The target was a YdhG-like domain-containing protein from Alphaproteobacteria.

Target sequence: MSDAFAPVFTALRAMMLDQASGMTVTQDAPGHLVMKTPWNEPGKQEPAWFGMVQIKKAYVSCHLMPLYALPALLADASPALLKRMQGKSCFNFKKDEPDLFAELATLTHRCAKAYASPTDATPH

Starting minibinder sequence: NGMLERIRRVIEAKPEEVRRKLEAIIASEEEGDIVYIIESLADVLMFFVVMAELEDEYGPAELERIWQEHTDELNEIAEAIVREYLREQ

Co-folded model of the target and the binder:
């Protein structure tokens, strides 16, 4: 799609890898990063989906699945970060926004701590 | 077939909620980027379906698999909704 999104993807990919190092990278390709838990969902033979960074046609998306399960993780999110949120777990960016990416990095770290163990992921 | 039809039925059963979500996306997209609006609505519809219908039956990993499997169809559904809404304006 637009090569203008490649720097945005690169920044968000680096943030995810740095802040969620306990998660497993299951896909890592140009414009597409998927990270999953190191544990399998109870009753499943598959890890849970932790997050994804993906170049789309009109934006770069960053999904953090723990926010869907544990919305309280958003309690300290700024109005500016929440303005980029669509649905319950995804943040959409059209350009480099380093202040918001720094906030998202903190949120990603909290998500990774919450998802360190399986199922109802007890907050730490 | 069966899962896609289930997703369509949930979306079609809640037209006012879908309209509210679309209007919120349009309000948040200051440049009028129709591709952004379509892609954003497709993602919101998936998570709307998850909240309303599927989350009691499936865990998060399985819901993500369902979403990945039907991404193209969700974008088509979202496009139809957006274009009809805009024609009515």

Nothing was measured in a laboratory: every structure and outcome below came from a computational prediction.

## Round 1: p.Pro60Ser

With p.Pro60Ser in helix 4, the binder was predicted to far outperform the starting design. Proline had only grazed target Glu41, whereas serine hydrogen-bonded to it through both backbone and side chain, and also to the backbone of target Trp49. Serine offers an amide hydrogen and a hydroxyl, both absent from proline, which probably explained the gain. This variant became the parent sequence, the reference for further substitutions.

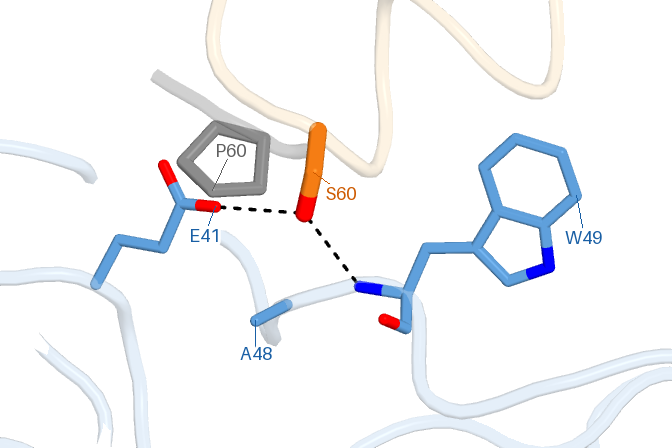
The p.Pro60Ser site, with the old side chain in gray, the new one in orange, and target Glu41, Ala48 and Trp49 in blue. Here and below, any dashes link polar atoms that lie close in one sampled model; the description keeps to bonds found in a majority of the models.

## Round 2: p.Phe48Asp

Compared with the parent sequence, p.Phe48Asp in helix 3 came out better in the prediction. Phenylalanine had simply rested against target Lys88. Aspartate touched target Gly87 as well, and hydrogen-bonded to target Tyr68 and the Lys88 backbone, suggesting that this patch suited a carboxylate more than an aromatic ring. The substitution was kept.

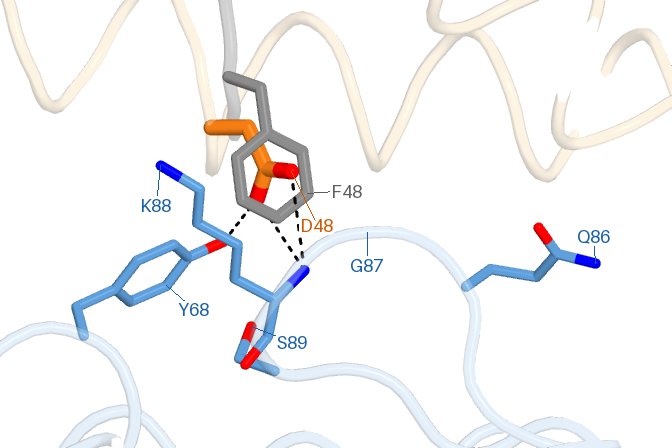
The p.Phe48Asp site beside target Tyr68, Gly87 and Lys88.

## Round 3: p.Ser40Tyr

Between p.Ser40Tyr and the parent sequence, the predicted advantage went to the parent by a wide margin. The small helix 3 serine had nestled against target Tyr59, while tyrosine leaned on target Gln86 instead. Nearby, binder Tyr36 lost contacts with target Gln86 and Asn92, and binder Asp33 lost its salt bridge to target Lys94. The ring probably crowded its neighbours, and serine stayed.

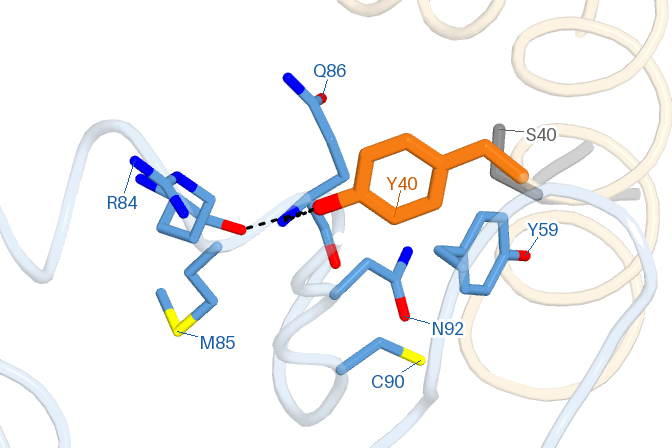
The p.Ser40Tyr site among target Tyr59, Gln86 and Asn92.

## Round 4: p.Trp67Phe

After p.Trp67Phe, the binder was expected to bind more tightly. Both rings lay against target Trp49 and Met52, so the contacts at this position did not explain the gain. The smaller ring may have let helix 4 settle differently, since binder Ser60 now reached target Ala48 and binder Glu64 reached target Val34. Phenylalanine was carried forward.

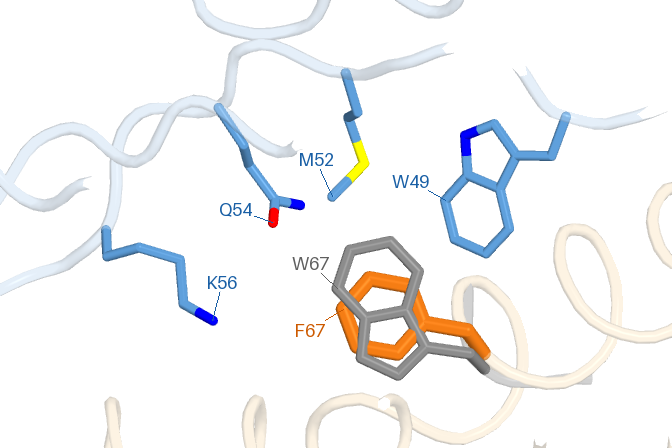
The p.Trp67Phe site with target Trp49, Met52, Gln54 and Lys56.

## Round 5: p.Glu31Asp

For the p.Glu31Asp variant, predicted affinity held steady. This loop residue only brushed target Lys94 before and after, so shortening it while preserving its charge apparently put little at stake. The parent sequence was retained.

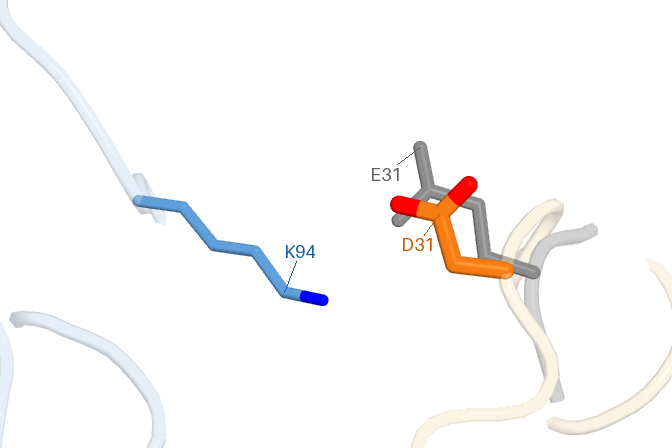
The p.Glu31Asp site near target Lys94.

## Round 6: p.Asp48Gln

In brief, the prediction for p.Asp48Gln was much worse. Aspartate had hydrogen-bonded to target Tyr68 and the backbone of target Lys88; glutamine lost both bonds and touched only target Gly87. A longer, neutral amide seemed a poor stand-in for the carboxylate, despite being polar. Aspartate stayed.

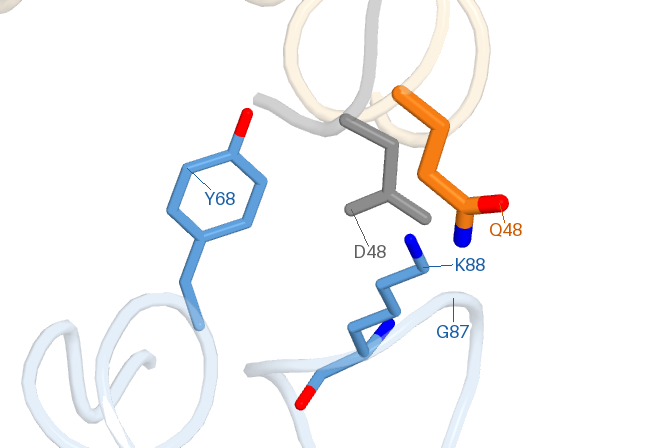
The p.Asp48Gln site facing target Tyr68, Gly87 and Lys88.

## Round 7: p.Glu29Asn, p.Glu57Pro and p.Glu64Ser

With p.Glu29Asn, p.Glu57Pro and p.Glu64Ser in place, the binder was predicted to fall far short of the parent sequence. In helix 2, Asn29 gave up a salt bridge to target Lys94. In helix 4, Ser64 still touched target Trp49 but no longer reached target Gln27, Val34 or Lys36. Binder position 57 had little contact either way, although proline may have strained helix 3. The blame could not be divided among the three, and none was kept.

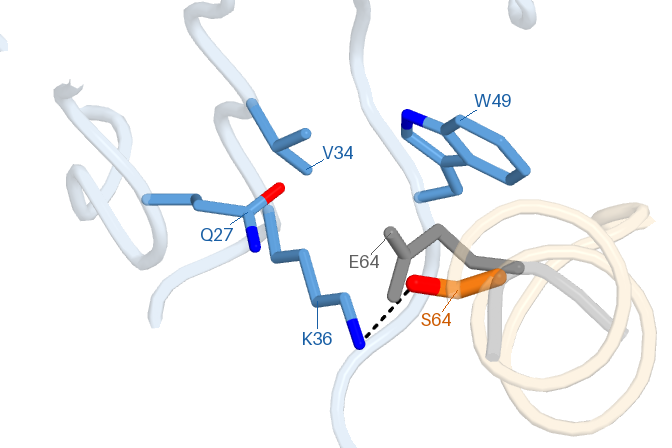
The p.Glu64Ser site with target Gln27, Val34, Lys36 and Trp49.

## Round 8: p.Phe47Arg

Set against the parent sequence, p.Phe47Arg was computed to be worse. From helix 3, phenylalanine had contacted target Trp49, His63, Tyr68 and Cys90, of which arginine retained only His63. A flexible, charged chain presumably fitted this largely aromatic surface less well than a flat, nonpolar ring. The substitution was dropped.

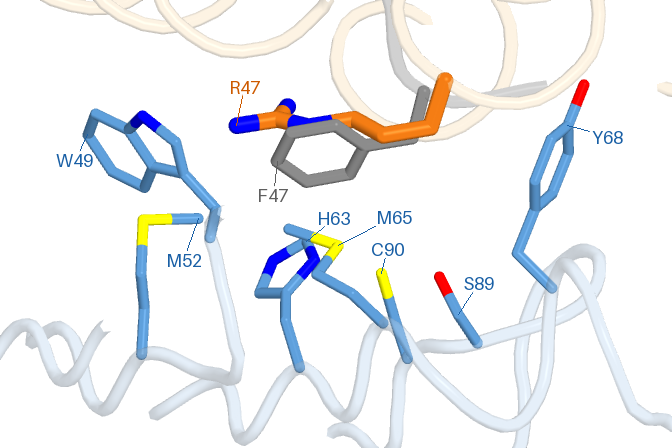
The p.Phe47Arg site among target Trp49, His63, Tyr68 and Cys90.

## Round 9: p.Glu64Leu, p.Phe67Tyr and p.Thr71Glu

When p.Glu64Leu, p.Phe67Tyr and p.Thr71Glu together faced the parent sequence, the predicted advantage went to the variant. Leu64 gave up polar bonds to target Gln27 and Lys36 and lay against target Val34, Trp49 and Met52. Tyr67 traded nonpolar contacts for hydrogen bonds to target Gln54 and Lys56. Glu71 formed a hydrogen bond and a salt bridge with that same pair, where threonine had lacked a lasting partner.

Helix 4 thus appeared to match a greasy patch with leucine and a polar patch with tyrosine and glutamate. No single substitution could take the credit, and all three entered the parent sequence.

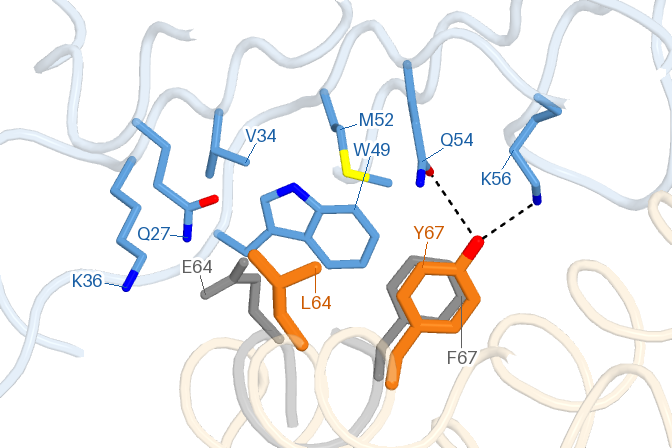
The p.Glu64Leu and p.Phe67Tyr sites with target Val34, Trp49, Met52, Gln54 and Lys56.

## Round 10: p.Asp48Met

After p.Asp48Met, the binder was expected to bind more loosely. Aspartate's network with target Tyr68, Gly87 and Lys88 vanished, and methionine found no stable contact in its place. Together with the phenylalanine and glutamine results, this suggested that the site favored a strong hydrogen-bond acceptor. Aspartate was retained.

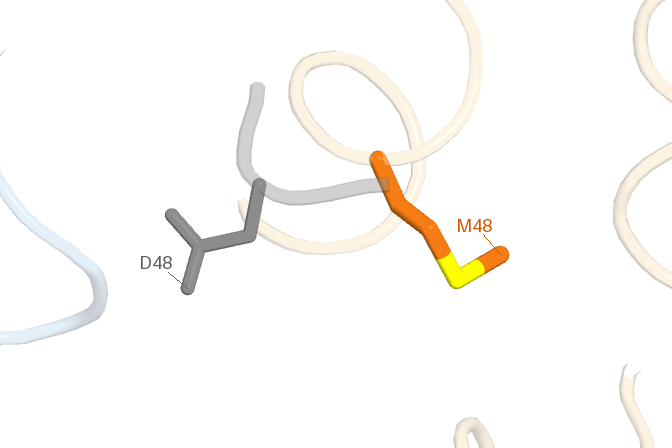
The p.Asp48Met site, with the old binder laid onto the new pose and no target residue close enough to draw.

## Round 11: p.Glu31Lys

For the p.Glu31Lys variant, modelled affinity was essentially unchanged. Glutamate's glancing contact with target Lys94 disappeared, and lysine made no persistent contact of its own. Tolerance of both shortening and charge reversal implied that this loop position contributed little. The substitution was not adopted.

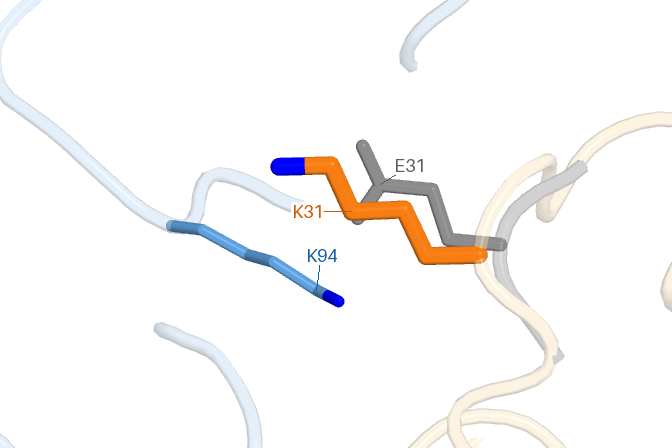
The p.Glu31Lys site near target Lys94.

## Round 12: p.Ala61Ser

In a word, the predicted effect of p.Ala61Ser was neutral. This helix 4 serine preserved alanine's contact with target Glu46 and added hydrogen bonds to target Lys36 and the backbone of target Pro47. The extra bonds brought no evident benefit, perhaps because polar groups must give up bonds to water to make them. Alanine stayed.

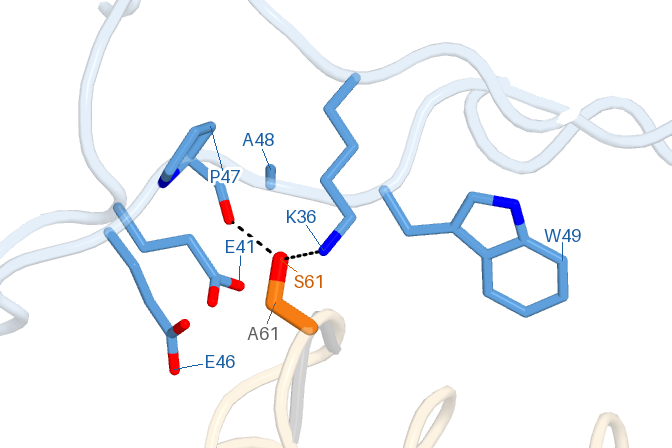
The p.Ala61Ser site beside target Lys36, Glu46 and Pro47.

## Round 13: p.Glu55Ala

With p.Glu55Ala in helix 3, the binder was predicted to match the parent sequence. Glutamate had sat near the like charge of target Glu41, whereas alanine had no regular partner. Any repulsion relieved was probably weak, as is common when water screens surface charges. The parent sequence stood.

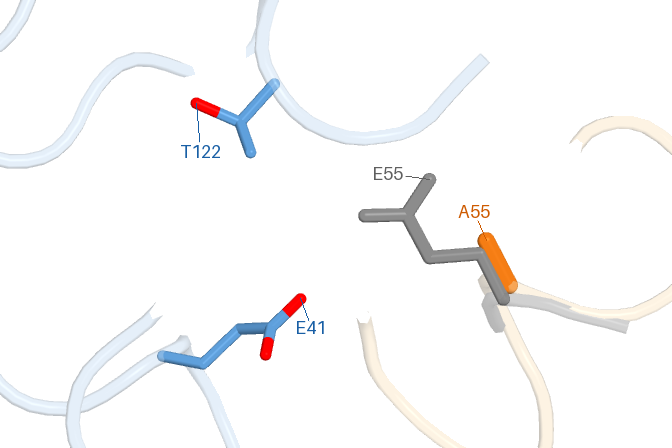
The p.Glu55Ala site with target Glu41 and Thr122.

## Round 14: p.Tyr36Gln, p.Met51Glu and p.Glu57Val

Relative to the parent sequence, the helix 3 combination of p.Tyr36Gln, p.Met51Glu and p.Glu57Val was computed to be worse. Gln36 hydrogen-bonded to target Lys94 but lost tyrosine's bonds to target Gln86 and Asn92, while binder Glu29 and Asp33 lost their salt bridges to that lysine. Glu51 touched target Tyr68 instead of methionine's nonpolar partners, target Trp49 and Met65. Val57 gained a backbone hydrogen bond to target Lys44. The losses around either position 36 or 51 could have driven the decline, and the set was discarded.

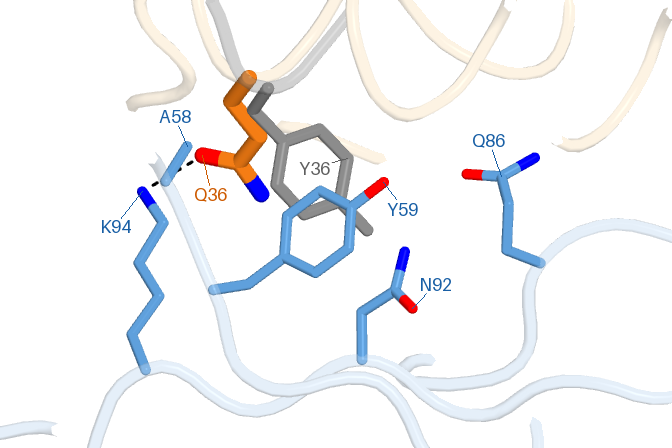
The p.Tyr36Gln site among target Ala58, Tyr59, Gln86, Asn92 and Lys94.

## Round 15: p.Leu64Arg

Between p.Leu64Arg and the parent sequence, predicted binding favored the parent. Arginine stayed against target Trp49 and reached target Met65, but lost leucine's contacts with target Val34 and Met52. A positive charge was plausibly unwelcome on this nonpolar patch, especially with target Lys36 nearby. Leucine remained.

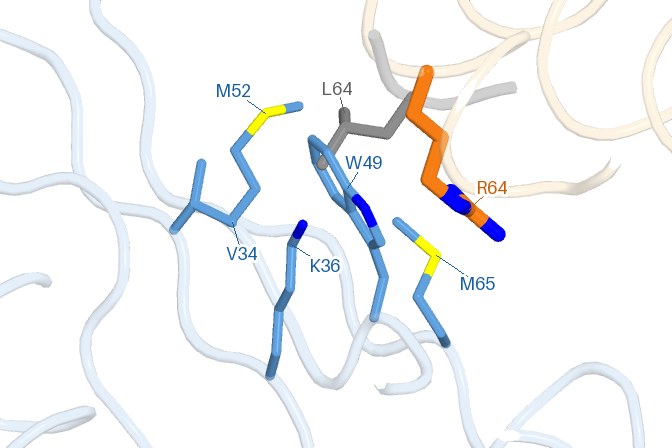
The p.Leu64Arg site with target Val34, Lys36, Trp49, Met52 and Met65.

## Round 16: p.Ser40Ala, p.Leu45Val and p.Ala61Ser

After p.Ser40Ala, p.Leu45Val and p.Ala61Ser, the binder was expected to bind much as before. Ala40 preserved the backbone hydrogen bond to target Tyr59, binder position 45 stayed out of the interface, and Ser61 again bonded to target Lys36 and Pro47. Considered alongside the earlier tyrosine, this suggested that small size mattered more than a hydroxyl at binder position 40. None of the three was carried forward.

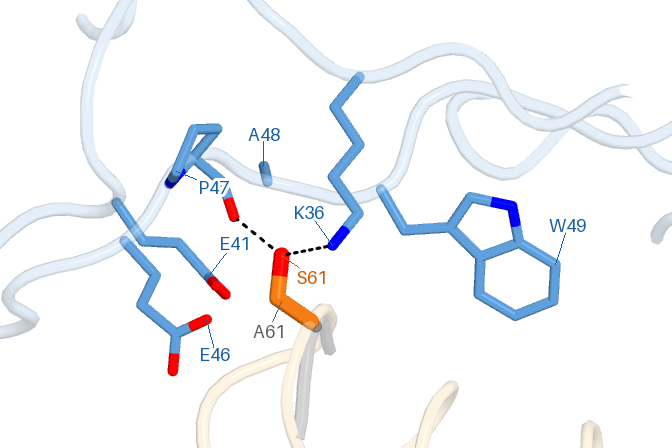
The p.Ala61Ser site in this combination, near target Lys36, Glu46 and Pro47.

## Round 17: p.Asp48Glu, p.Met51Arg and p.Glu71Lys

For the variant carrying p.Asp48Glu, p.Met51Arg and p.Glu71Lys, predicted affinity stayed level. Glu48 no longer hydrogen-bonded to target Tyr68, but unlike glutamine it held on to the backbone of target Lys88, consistent with a preference for a carboxylate. Arg51 shifted from target Trp49 and Met65 to Tyr68. Lys71 still bonded to target Gln54 but lost the salt bridge to target Lys56. Each change may have been mild, or their effects may have cancelled. The parent sequence was retained.

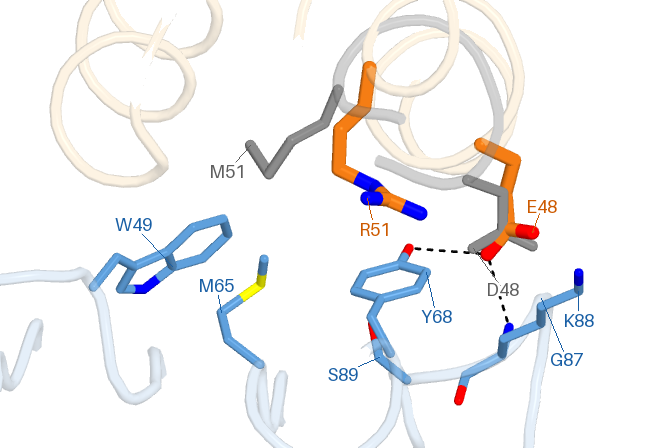
The p.Asp48Glu and p.Met51Arg sites with target Trp49, Met65, Tyr68, Gly87 and Lys88.

## Round 18: p.Glu39Pro

Put briefly, the prediction for p.Glu39Pro was far worse. Glutamate had lain along target Lys56, Lys57 and Tyr59 and hydrogen-bonded to the backbone of target Lys57 and Ala58. Proline retained only the Tyr59 contacts. It probably both removed an anchor and distorted helix 3, as neighbouring binder Asp33, Val35 and Tyr36 also lost interactions. Glutamate stayed.

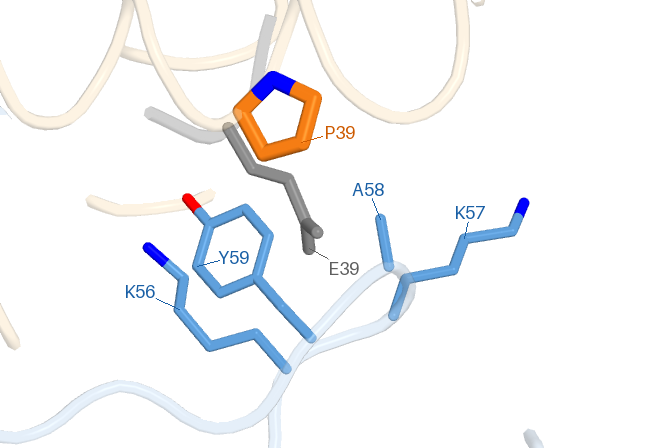
The p.Glu39Pro site against target Lys56, Lys57, Ala58 and Tyr59.

## The top-ranked design

The best variant in the series was that of round 9, predicted to bind far better than the starting design. Relative to the start, it carried p.Phe48Asp, p.Pro60Ser, p.Glu64Leu, p.Trp67Tyr (by way of phenylalanine) and p.Thr71Glu.

Final sequence: NGMLERIRRVIEAKPEEVRRKLEAIIASEEEGDIVYIIESLADVLMFDVVMAELEDEYGSAELLRIYQEHEDELNEIAEAIVREYLREQ

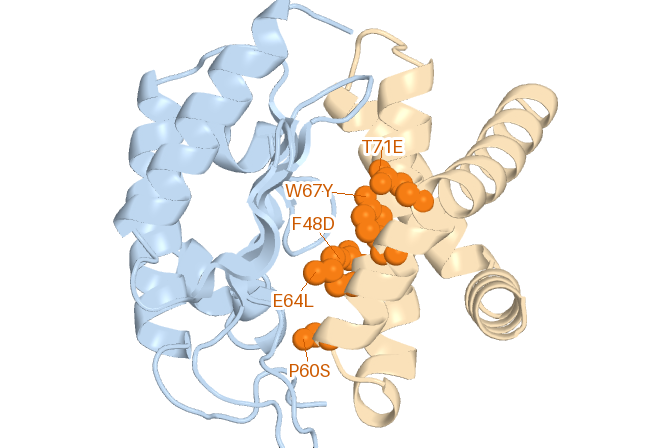
The whole final complex, with the target in pale blue, the binder in pale orange and the side chains that differ from the start as orange spheres.

## What the predictions favored

Binder helices 3 and 4 carried most of the interface. On helix 3, the predictions favored glutamate at 39 to meet the backbone of target Lys57 and Ala58, a small residue at 40, an aromatic ring at 47 against target Trp49 and His63, and a carboxylate at 48 facing the backbone of target Lys88. Binder Tyr36 and the acidic residues at 29 and 33, all near target Lys94, also seemed worth preserving, though none was tested alone.

On helix 4, they favored serine over proline at 60, leucine at 64 on target Val34, Trp49 and Met52, and a ring smaller than tryptophan at 67. Polar groups at 67 and 71, facing target Gln54 and Lys56, were supported only in combination.

The predictions argued against proline at binder position 39, bulk at 40, arginine at 47 or 64, and uncharged side chains at 48. They offered no reward for changing the charge at 31 or 55, or for adding hydrogen bonds at 61.